# Mutating an antibody Fv against ClpS

The target was the ATP-dependent Clp protease adaptor ClpS from a Rhodothermales bacterium.

Target sequence: MRMEEQIAVAVEVDEAPEEGVALGAPWFVILFNDEIHSFDEVVLQVMKATGCSMRRAASLTLKAHNSGQAGVYSGDIGECVRVQAVLSEIALRTELRG

Starting Fv: VH: QVQLKQSDAELVKPGASVKISCKASGYTSDRYAIHWVKQKPEQGLDWIGYIVIDDGNTKYNEKFKDKVTLTADKSSSTASMHLNSLTSEDSAVYFCKRNIGPYYYWGQGTTLTVSS VL: DILMTQSHKFMSTSVGDRVSITCKASQDIFVVLAWYQQKPGRSPKVLIYSASNRATGVPDRFTGSGSGTDFTLTISNVQSEDLTDYFCQQDYSYPRTFGVGTKLELK

The two are predicted to dock like this:
Amino acid sequence: MRMEEQIAVAVEVDEAPEEGVALGAPWFVILFNDEIHSFDEVVLQVMKATGCSMRRAASLTLKAHNSGQAGVYSGDIGECVRVQAVLSEIALRTELRG
Amino acid sequence: QVQLKQSDAELVKPGASVKISCKASGYTSDRYAIHWVKQKPEQGLDWIGYIVIDDGNTKYNEKFKDKVTLTADKSSSTASMHLNSLTSEDSAVYFCKRNIGPYYYWGQGTTLTVSS
Amino acid sequence: DILMTQSHKFMSTSVGDRVSITCKASQDIFVVLAWYQQKPGRSPKVLIYSASNRATGVPDRFTGSGSGTDFTLTISNVQSEDLTDYFCQQDYSYPRTFGVGTKLELK
């Protein structure tokens, strides 16, 4: 019949600072360092996945190189799953963290 | 300090096979690709393919798929390129290279001369 | 396969001049282009990555520009050590492809 949109969970992302109580808190997409692809390939894919600027994508890619990983996106779980799927199109290694 | 050291120049006869090696050192990552590039005098460079040291996964330029086989030995951090059925068209300098962040590191090159 | 075209195989110049070497891609590669310098008997050395970013240690007289299909390497105040070969490479897709190079010679 219909899929009434999924039951709205009355959960609100709280931007107030708080700690530990993260009902509806942003999820994160973590990108791991990659030395199989070129730098530019990773930058381009991050731009495609997140919609961020090239300067931002290059900074995030460099952070993944320098630190082993970088958080490249935050948002609700559905958005993060979409971002992760785009990064996976070229087999970049990622992880979702909530 | 990152280094890619390639094996010495080779002089071989047509029809033979040869192995050119590339040993990586000076960097701690265990998951990386070694790319191979062919350069003939007065001509451009041709990308041959890559191999991932950790798991042996390869990608080949279709142009070289029947000529080249790439192998890797993780324990020695060594990638090898095997060229079969050599002809004078295979005479070239062959480079290995890897990408670390935005930078490219190249081996010193290995000259292959195929001569009767 | 993406064809990388350098229209001039040879270019003559003098020390102190400004010279521009061009590279054209057969399809849009955004900024995913590197410029290399290669001296005789040596391996290539990257000068520019991502079309316009100088690699560490490269003098600021080397400048990369362009996006899409048309790219330029500009050398201002040419030095004698700059009189060698230059080529471009795309990392946008496989197979990776290179321009055939431009040799910069003394006029």

The site joined a target loop carrying E35, I36 and S38 to a helical surface with acidic D40 and E41 and hydrophobic F39, L44, M47, M54 and L62. The heavy chain mostly held the loop, and the light chain the helices. Numbering is sequential along each chain. All structures and binding effects here are computational predictions, not measurements.

## Heavy-chain Y32R and light-chain D91Y

When these mutations were introduced into the starting Fv, predicted binding weakened. Heavy-chain Y32 had grazed target E35, and light-chain D91 had rested against target S38. The variant could not be placed reliably, leaving the cause unclear.

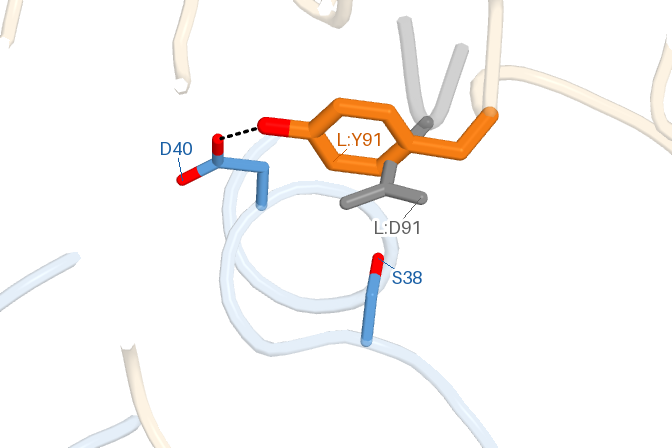
Light-chain D91Y near target S38 and D40, with the old side chain gray, the new one orange and target residues blue. Dashes in these pictures mark polar contacts in a single prediction; a bond that most other predictions lack is treated as absent in the text.

## Heavy-chain N99D and light-chain N53L/Y92F

This variant's predicted affinity increased greatly, and it became the parent sequence. In CDR-L2, light-chain L53 met target M54, whereas asparagine had made no stable contact. Light-chain F92 kept the tyrosine's contact with target L44, and heavy-chain D99 still only brushed target E35 and S38. A better hydrophobic match plausibly outweighed some packing lost elsewhere, though no mutation was tested alone.

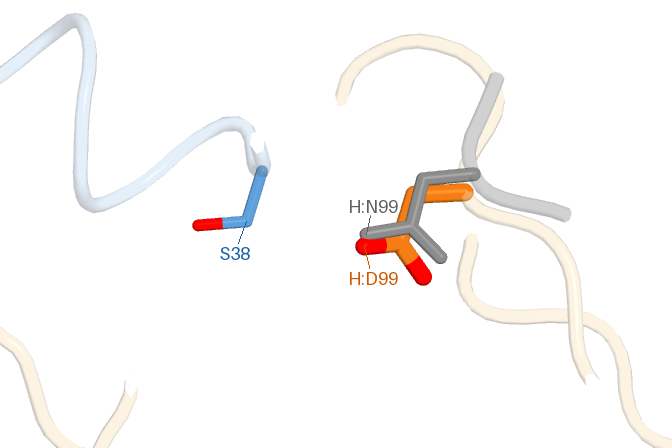
Heavy-chain N99D beside target S38.

## Heavy-chain Y27L and light-chain Y94K

With this pair, affinity was expected to fall. Light-chain K94 gained a salt bridge to target E41, but heavy-chain L27 gave up the tyrosine's hydrogen bond and packing with target E35. That loss probably outweighed the new charge pair.

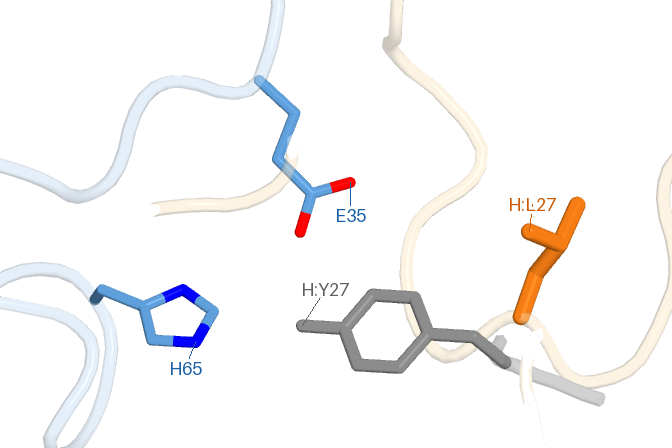
Heavy-chain Y27L with target E35 and H65.

## Light-chain F30M/R96D

Introducing F30M/R96D greatly weakened modelled binding, and no convincing complex emerged. Light-chain F30 had lain against target L44, while light-chain R96 had paired with target E41. Putting a carboxylate opposite that glutamate is the likelier culprit.

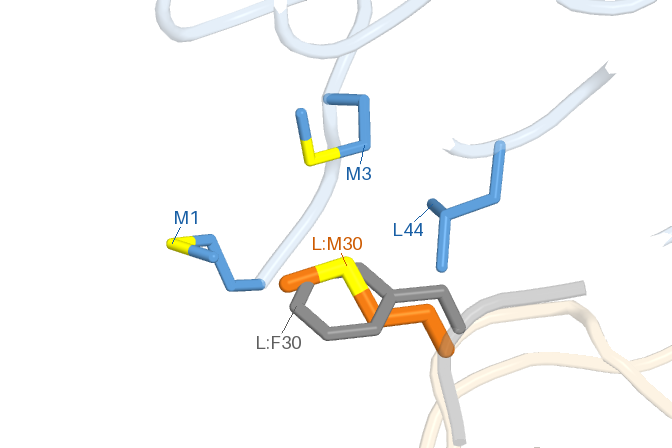
Light-chain F30M, laid onto the earlier design's pose, with target M1, M3 and L44.

## Heavy-chain S29Y and light-chain Y94R

This design's computed affinity increased, and both mutations were carried forward. Heavy-chain Y29 traded the serine's hydrogen bond to target E35 for packing against it and a hydrogen bond to the target N33 backbone. Light-chain R94 formed a salt bridge with target E41, which tyrosine had hardly reached. Heavy-chain H35 and Y50 also engaged target I36, so a closer grip on the loop may have contributed.

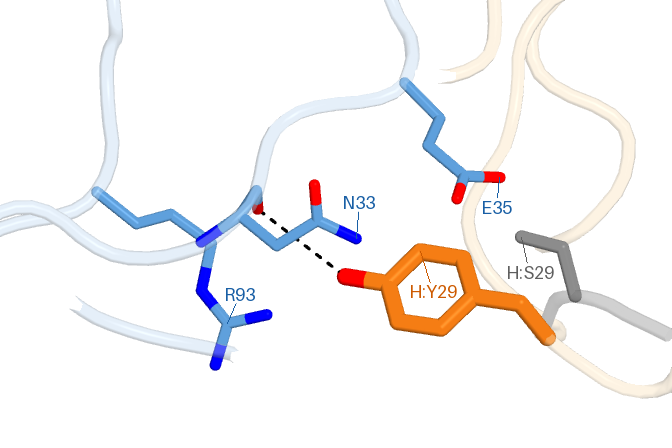
Heavy-chain S29Y with target N33, E35 and R93.

## Heavy-chain P102Y and light-chain F92Y

Here affinity was predicted to drop sharply. In CDR-H3, heavy-chain P102 had sat against target F39, L62 and H65. Tyrosine kept the first two and reached target M3 and E4, while light-chain Y92 still touched target L44. The contacts do not explain the drop, although proline's rigidity may have mattered.

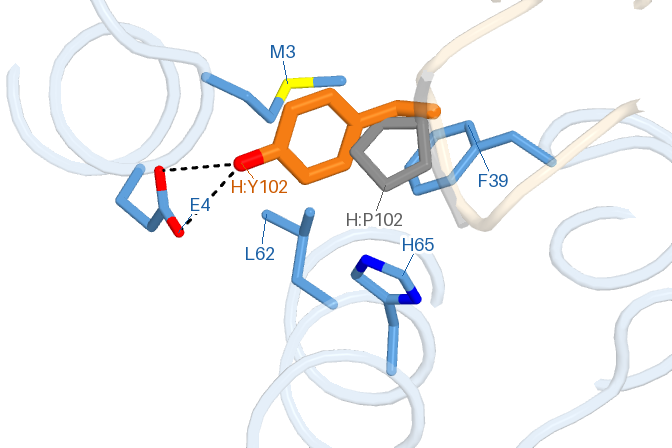
Heavy-chain P102Y with target M3, E4, F39, L62 and H65.

## Heavy-chain R31I/Y104W and light-chain V31N

When these entered the parent sequence, predicted binding was much weaker, with no dependable pose. Heavy-chain R31 had contacted target I36, light-chain V31 had touched target M54, and heavy-chain Y104 had packed against target S38 and F39, hydrogen bonding to the latter's backbone. Disturbing any of these could have been responsible.

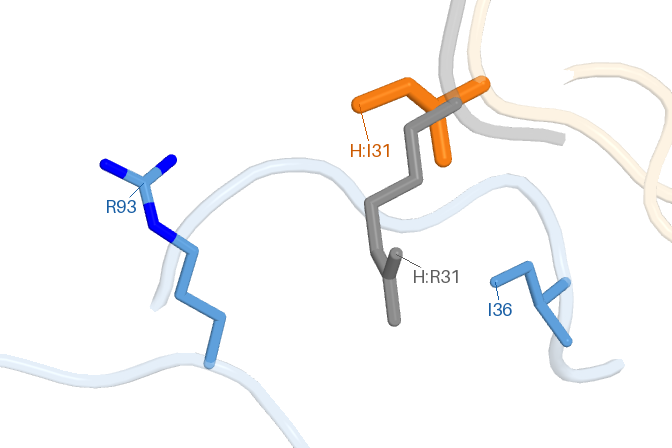
Heavy-chain R31I with target I36 and R93.

## Light-chain R54Y/T56S

The R54Y/T56S variant's predicted affinity rose, making it the new parent sequence. Light-chain Y54 kept the backbone hydrogen bond to target Q6 and added packing against target R2 and Q6. Light-chain S56 lost only glancing contacts. An uncharged ring probably suited the target's R2 better than another arginine did.

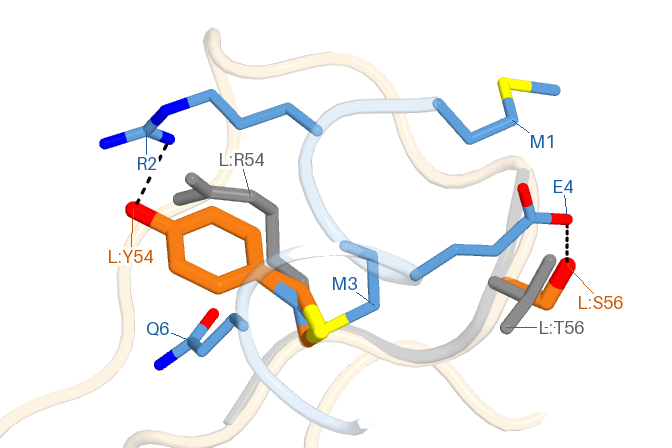
Light-chain R54Y/T56S with target M1, R2, M3, E4 and Q6.

## Heavy-chain Y32R and light-chain V32N

With these two, affinity was expected to decrease greatly. Heavy-chain R32 scarcely reached target E35, against which the tyrosine had packed, and heavy-chain Y27 and A33 lost their hydrogen bonds to it. Light-chain N32 kept target L44 but lost D40. A new salt bridge from heavy-chain D30 to target R93 apparently could not compensate.

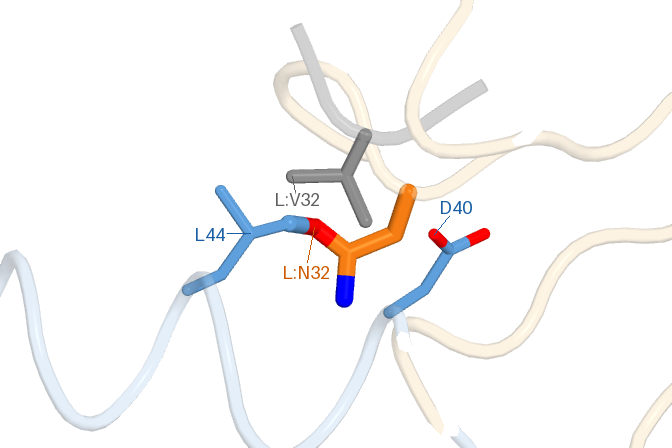
Light-chain V32N with target D40 and L44.

## Heavy-chain G101F/Y103F/Y104F

Introducing three phenylalanines into CDR-H3 severely weakened modelled binding and left the pose uncertain. Heavy-chain G101 and Y103 had only skimmed the target near H65. A ring replacing glycine may have strained the loop, and heavy-chain F104 lacked the hydroxyl that presumably bonded to the target F39 backbone.

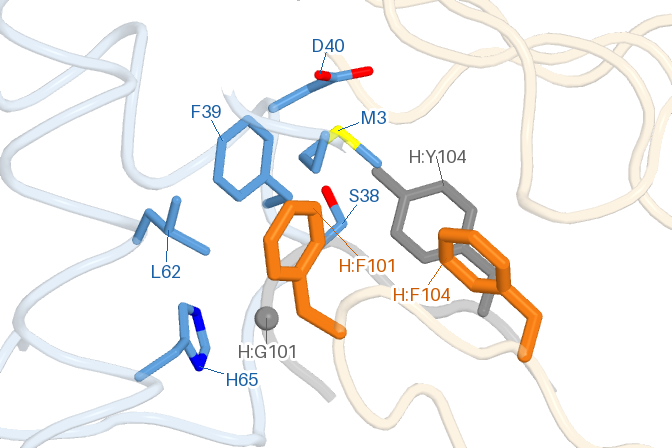
Heavy-chain G101F/Y104F with target M3, S38, F39, D40, L62 and H65.

## Heavy-chain Y29H and light-chain R94Y

This variant's computed affinity fell steeply. Heavy-chain H29 still lay against target E35, but light-chain Y94 gave up the salt bridge to target E41, and heavy-chain H35 and Y50 released target I36. This suggests that the arginine had contributed to the earlier gain.

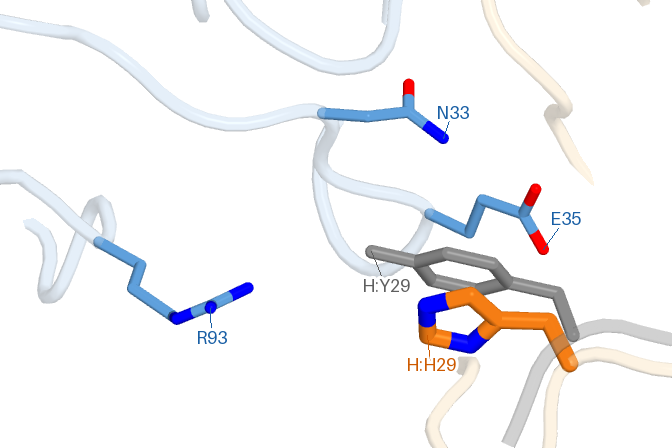
Heavy-chain Y29H with target N33, E35 and R93.

## Heavy-chain A33M/Y50W

With A33M/Y50W, a large loss of affinity was predicted. Heavy-chain M33 still touched target I36 but lost the main-chain hydrogen bond to target E35, and heavy-chain W50 no longer contacted I36. The extra bulk probably kept the target loop from seating.

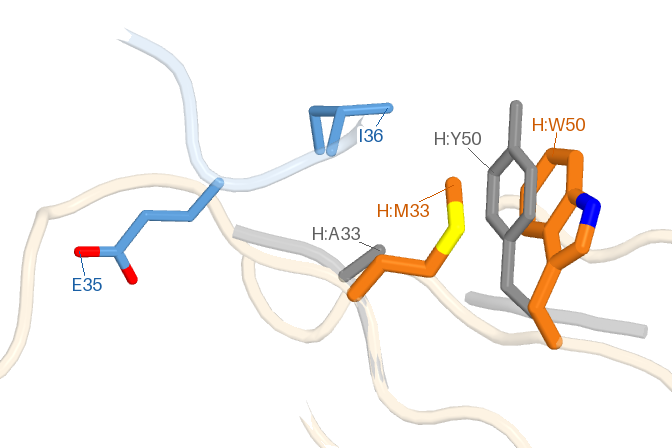
Heavy-chain A33M/Y50W with target E35 and I36.

## Heavy-chain Y50L and light-chain A34G/R94K

When these were introduced, predicted binding weakened. Light-chain K94 preserved the salt bridge to target E41, and light-chain G34, like alanine, only grazed target D40. Heavy-chain L50 lost target I36, as tryptophan had, suggesting that tyrosine fitted there best.

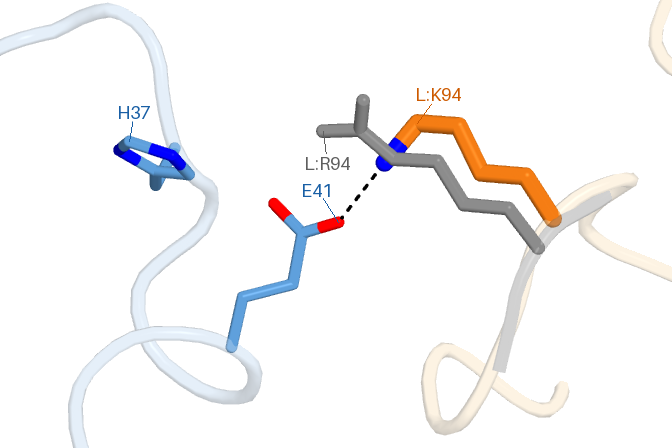
Light-chain R94K with target H37 and E41.

## Heavy-chain Y29F and light-chain F30Y/L53M

This design's predicted affinity decreased sharply. Heavy-chain Y29 had contacted target E35, light-chain F30 target M47, and light-chain L53 target Q6 and M54. All three substitutions were conservative, and without a trustworthy pose the loss remained unexplained.

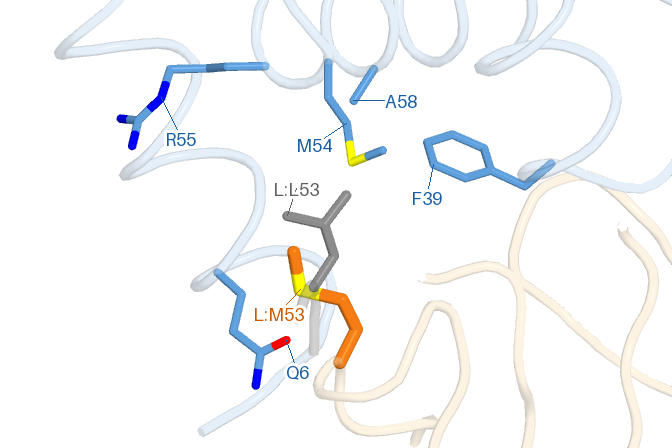
Light-chain L53M with target Q6, F39, M54, R55 and A58.

## Light-chain A55V/D91N

With A55V/D91N, affinity was expected to fall a long way. Light-chain V55 lost a marginal contact with target M3. Light-chain D91 sat close to target D40 and E41, so neutralizing it might seem helpful, but asparagine lost its hydrogen bond to target S38. Heavy-chain hydrogen bonds to the target I36 and F39 backbones also went. The aspartate may have helped position this stretch despite the repulsion.

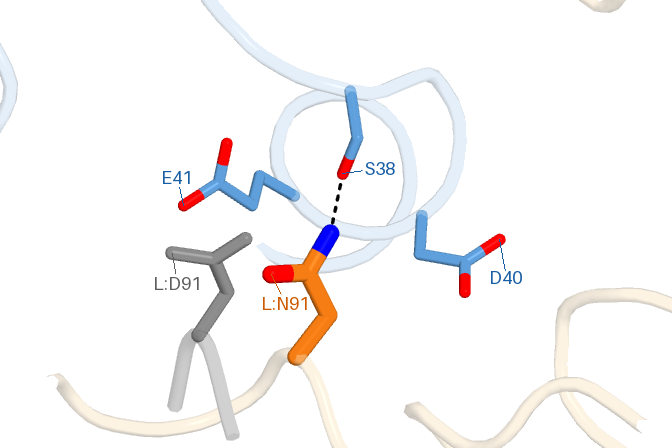
Light-chain D91N with target S38, D40 and E41.

## Heavy-chain Y29K and light-chain S50V

Introducing this pair left modelled binding essentially unchanged, and the parent sequence was retained. Heavy-chain K29 gave up most of the packing on target E35. Light-chain V50 kept the backbone hydrogen bond to target D40 and traded the serine's side-chain bond for packing against target D40 and V43. Either both were tolerated or their effects cancelled.

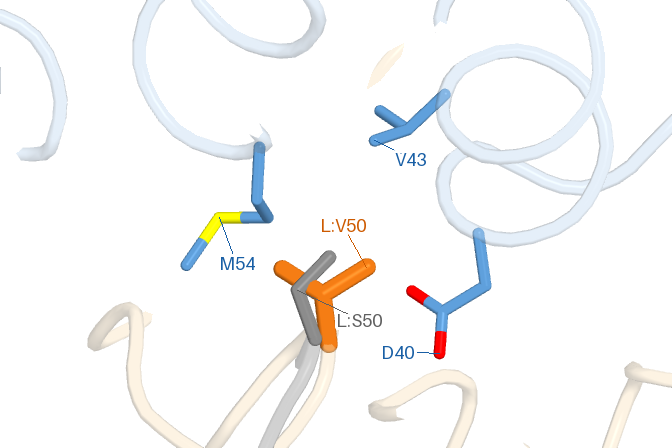
Light-chain S50V with target D40, V43 and M54.

## Heavy-chain D99G and light-chain L53E

This variant's computed affinity decreased, and it adopted a different pose. Heavy-chain G99 exchanged packing on target S38 for a backbone hydrogen bond to target E35. Light-chain E53 left target Q6 and M54 and only brushed target N66. A carboxylate probably suited the methionine surface poorly, though glycine may also have loosened CDR-H3.

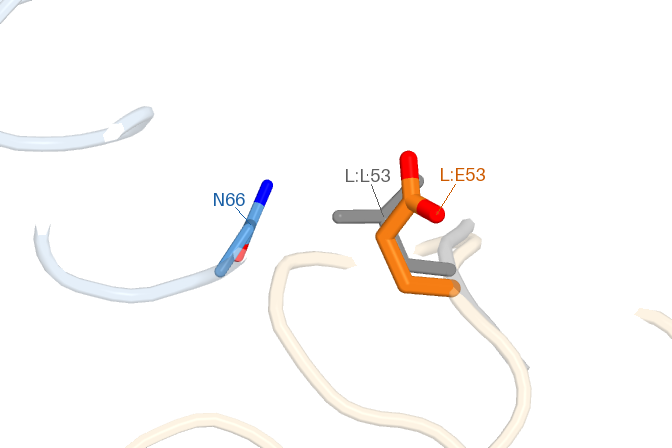
Light-chain L53E near target N66, with the old binder laid onto the new pose.

## Heavy-chain D99S/Y104H

With D99S/Y104H, affinity was predicted to drop greatly, and the Fv could not be placed with confidence. Heavy-chain D99 and Y104 had held target S38 and F39, respectively. Every design replacing Y104 lost a reliable pose, which points to that tyrosine, although it was never changed alone.

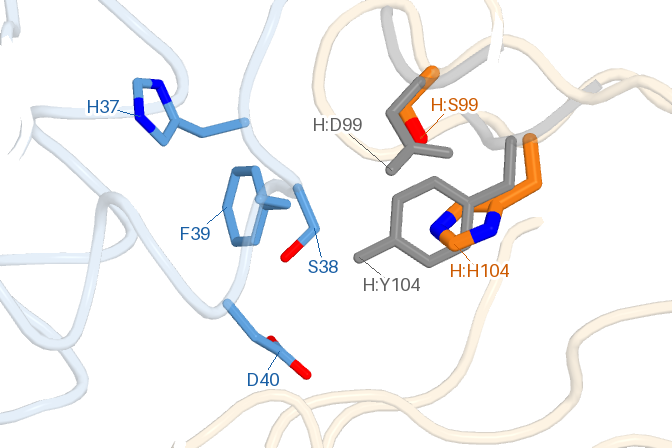
Heavy-chain D99S/Y104H with target H37, S38, F39 and D40.

## What this target wants

The best design combined heavy-chain S29Y/N99D with light-chain N53L/R54Y/T56S/Y92F/Y94R. It was predicted to bind far better than the starting Fv, with a confidently modelled interface.

Final Fv: VH: QVQLKQSDAELVKPGASVKISCKASGYTYDRYAIHWVKQKPEQGLDWIGYIVIDDGNTKYNEKFKDKVTLTADKSSSTASMHLNSLTSEDSAVYFCKRDIGPYYYWGQGTTLTVSS VL: DILMTQSHKFMSTSVGDRVSITCKASQDIFVVLAWYQQKPGRSPKVLIYSASLYASGVPDRFTGSGSGTDFTLTISNVQSEDLTDYFCQQDFSRPRTFGVGTKLELK

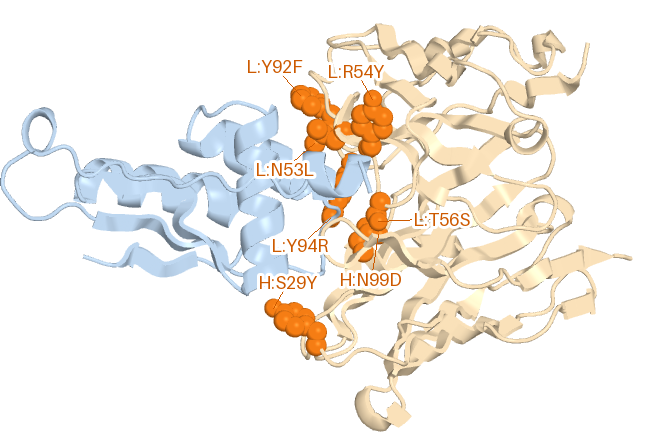
The final complex, with the target pale blue, the binder pale orange and side chains that differ from the start as orange spheres.

The predictions favor enclosing target E35 with heavy-chain Y27, Y32 and R98, keeping small heavy-chain A33 against the loop backbone, and covering target I36 with heavy-chain Y50. Target F39 appears best served by heavy-chain P102 and Y104. Target E41 calls for positive charge at light-chain 94 and 96, and target S38 for a hydrogen bond from light-chain D91. Hydrophobic light-chain residues at 30, 31, 32, 53 and 92 suit target L44, M47 and M54, while light-chain Y54 extends the interface to target R2 and Q6.

They disfavor extra bulk around target I36 or in CDR-H3, polar replacements against the hydrophobic patch, and an acid at light-chain 96. Heavy-chain 29 and light-chain 50 showed some latitude. Because the mutations always came in groups, each of these preferences remains an inference.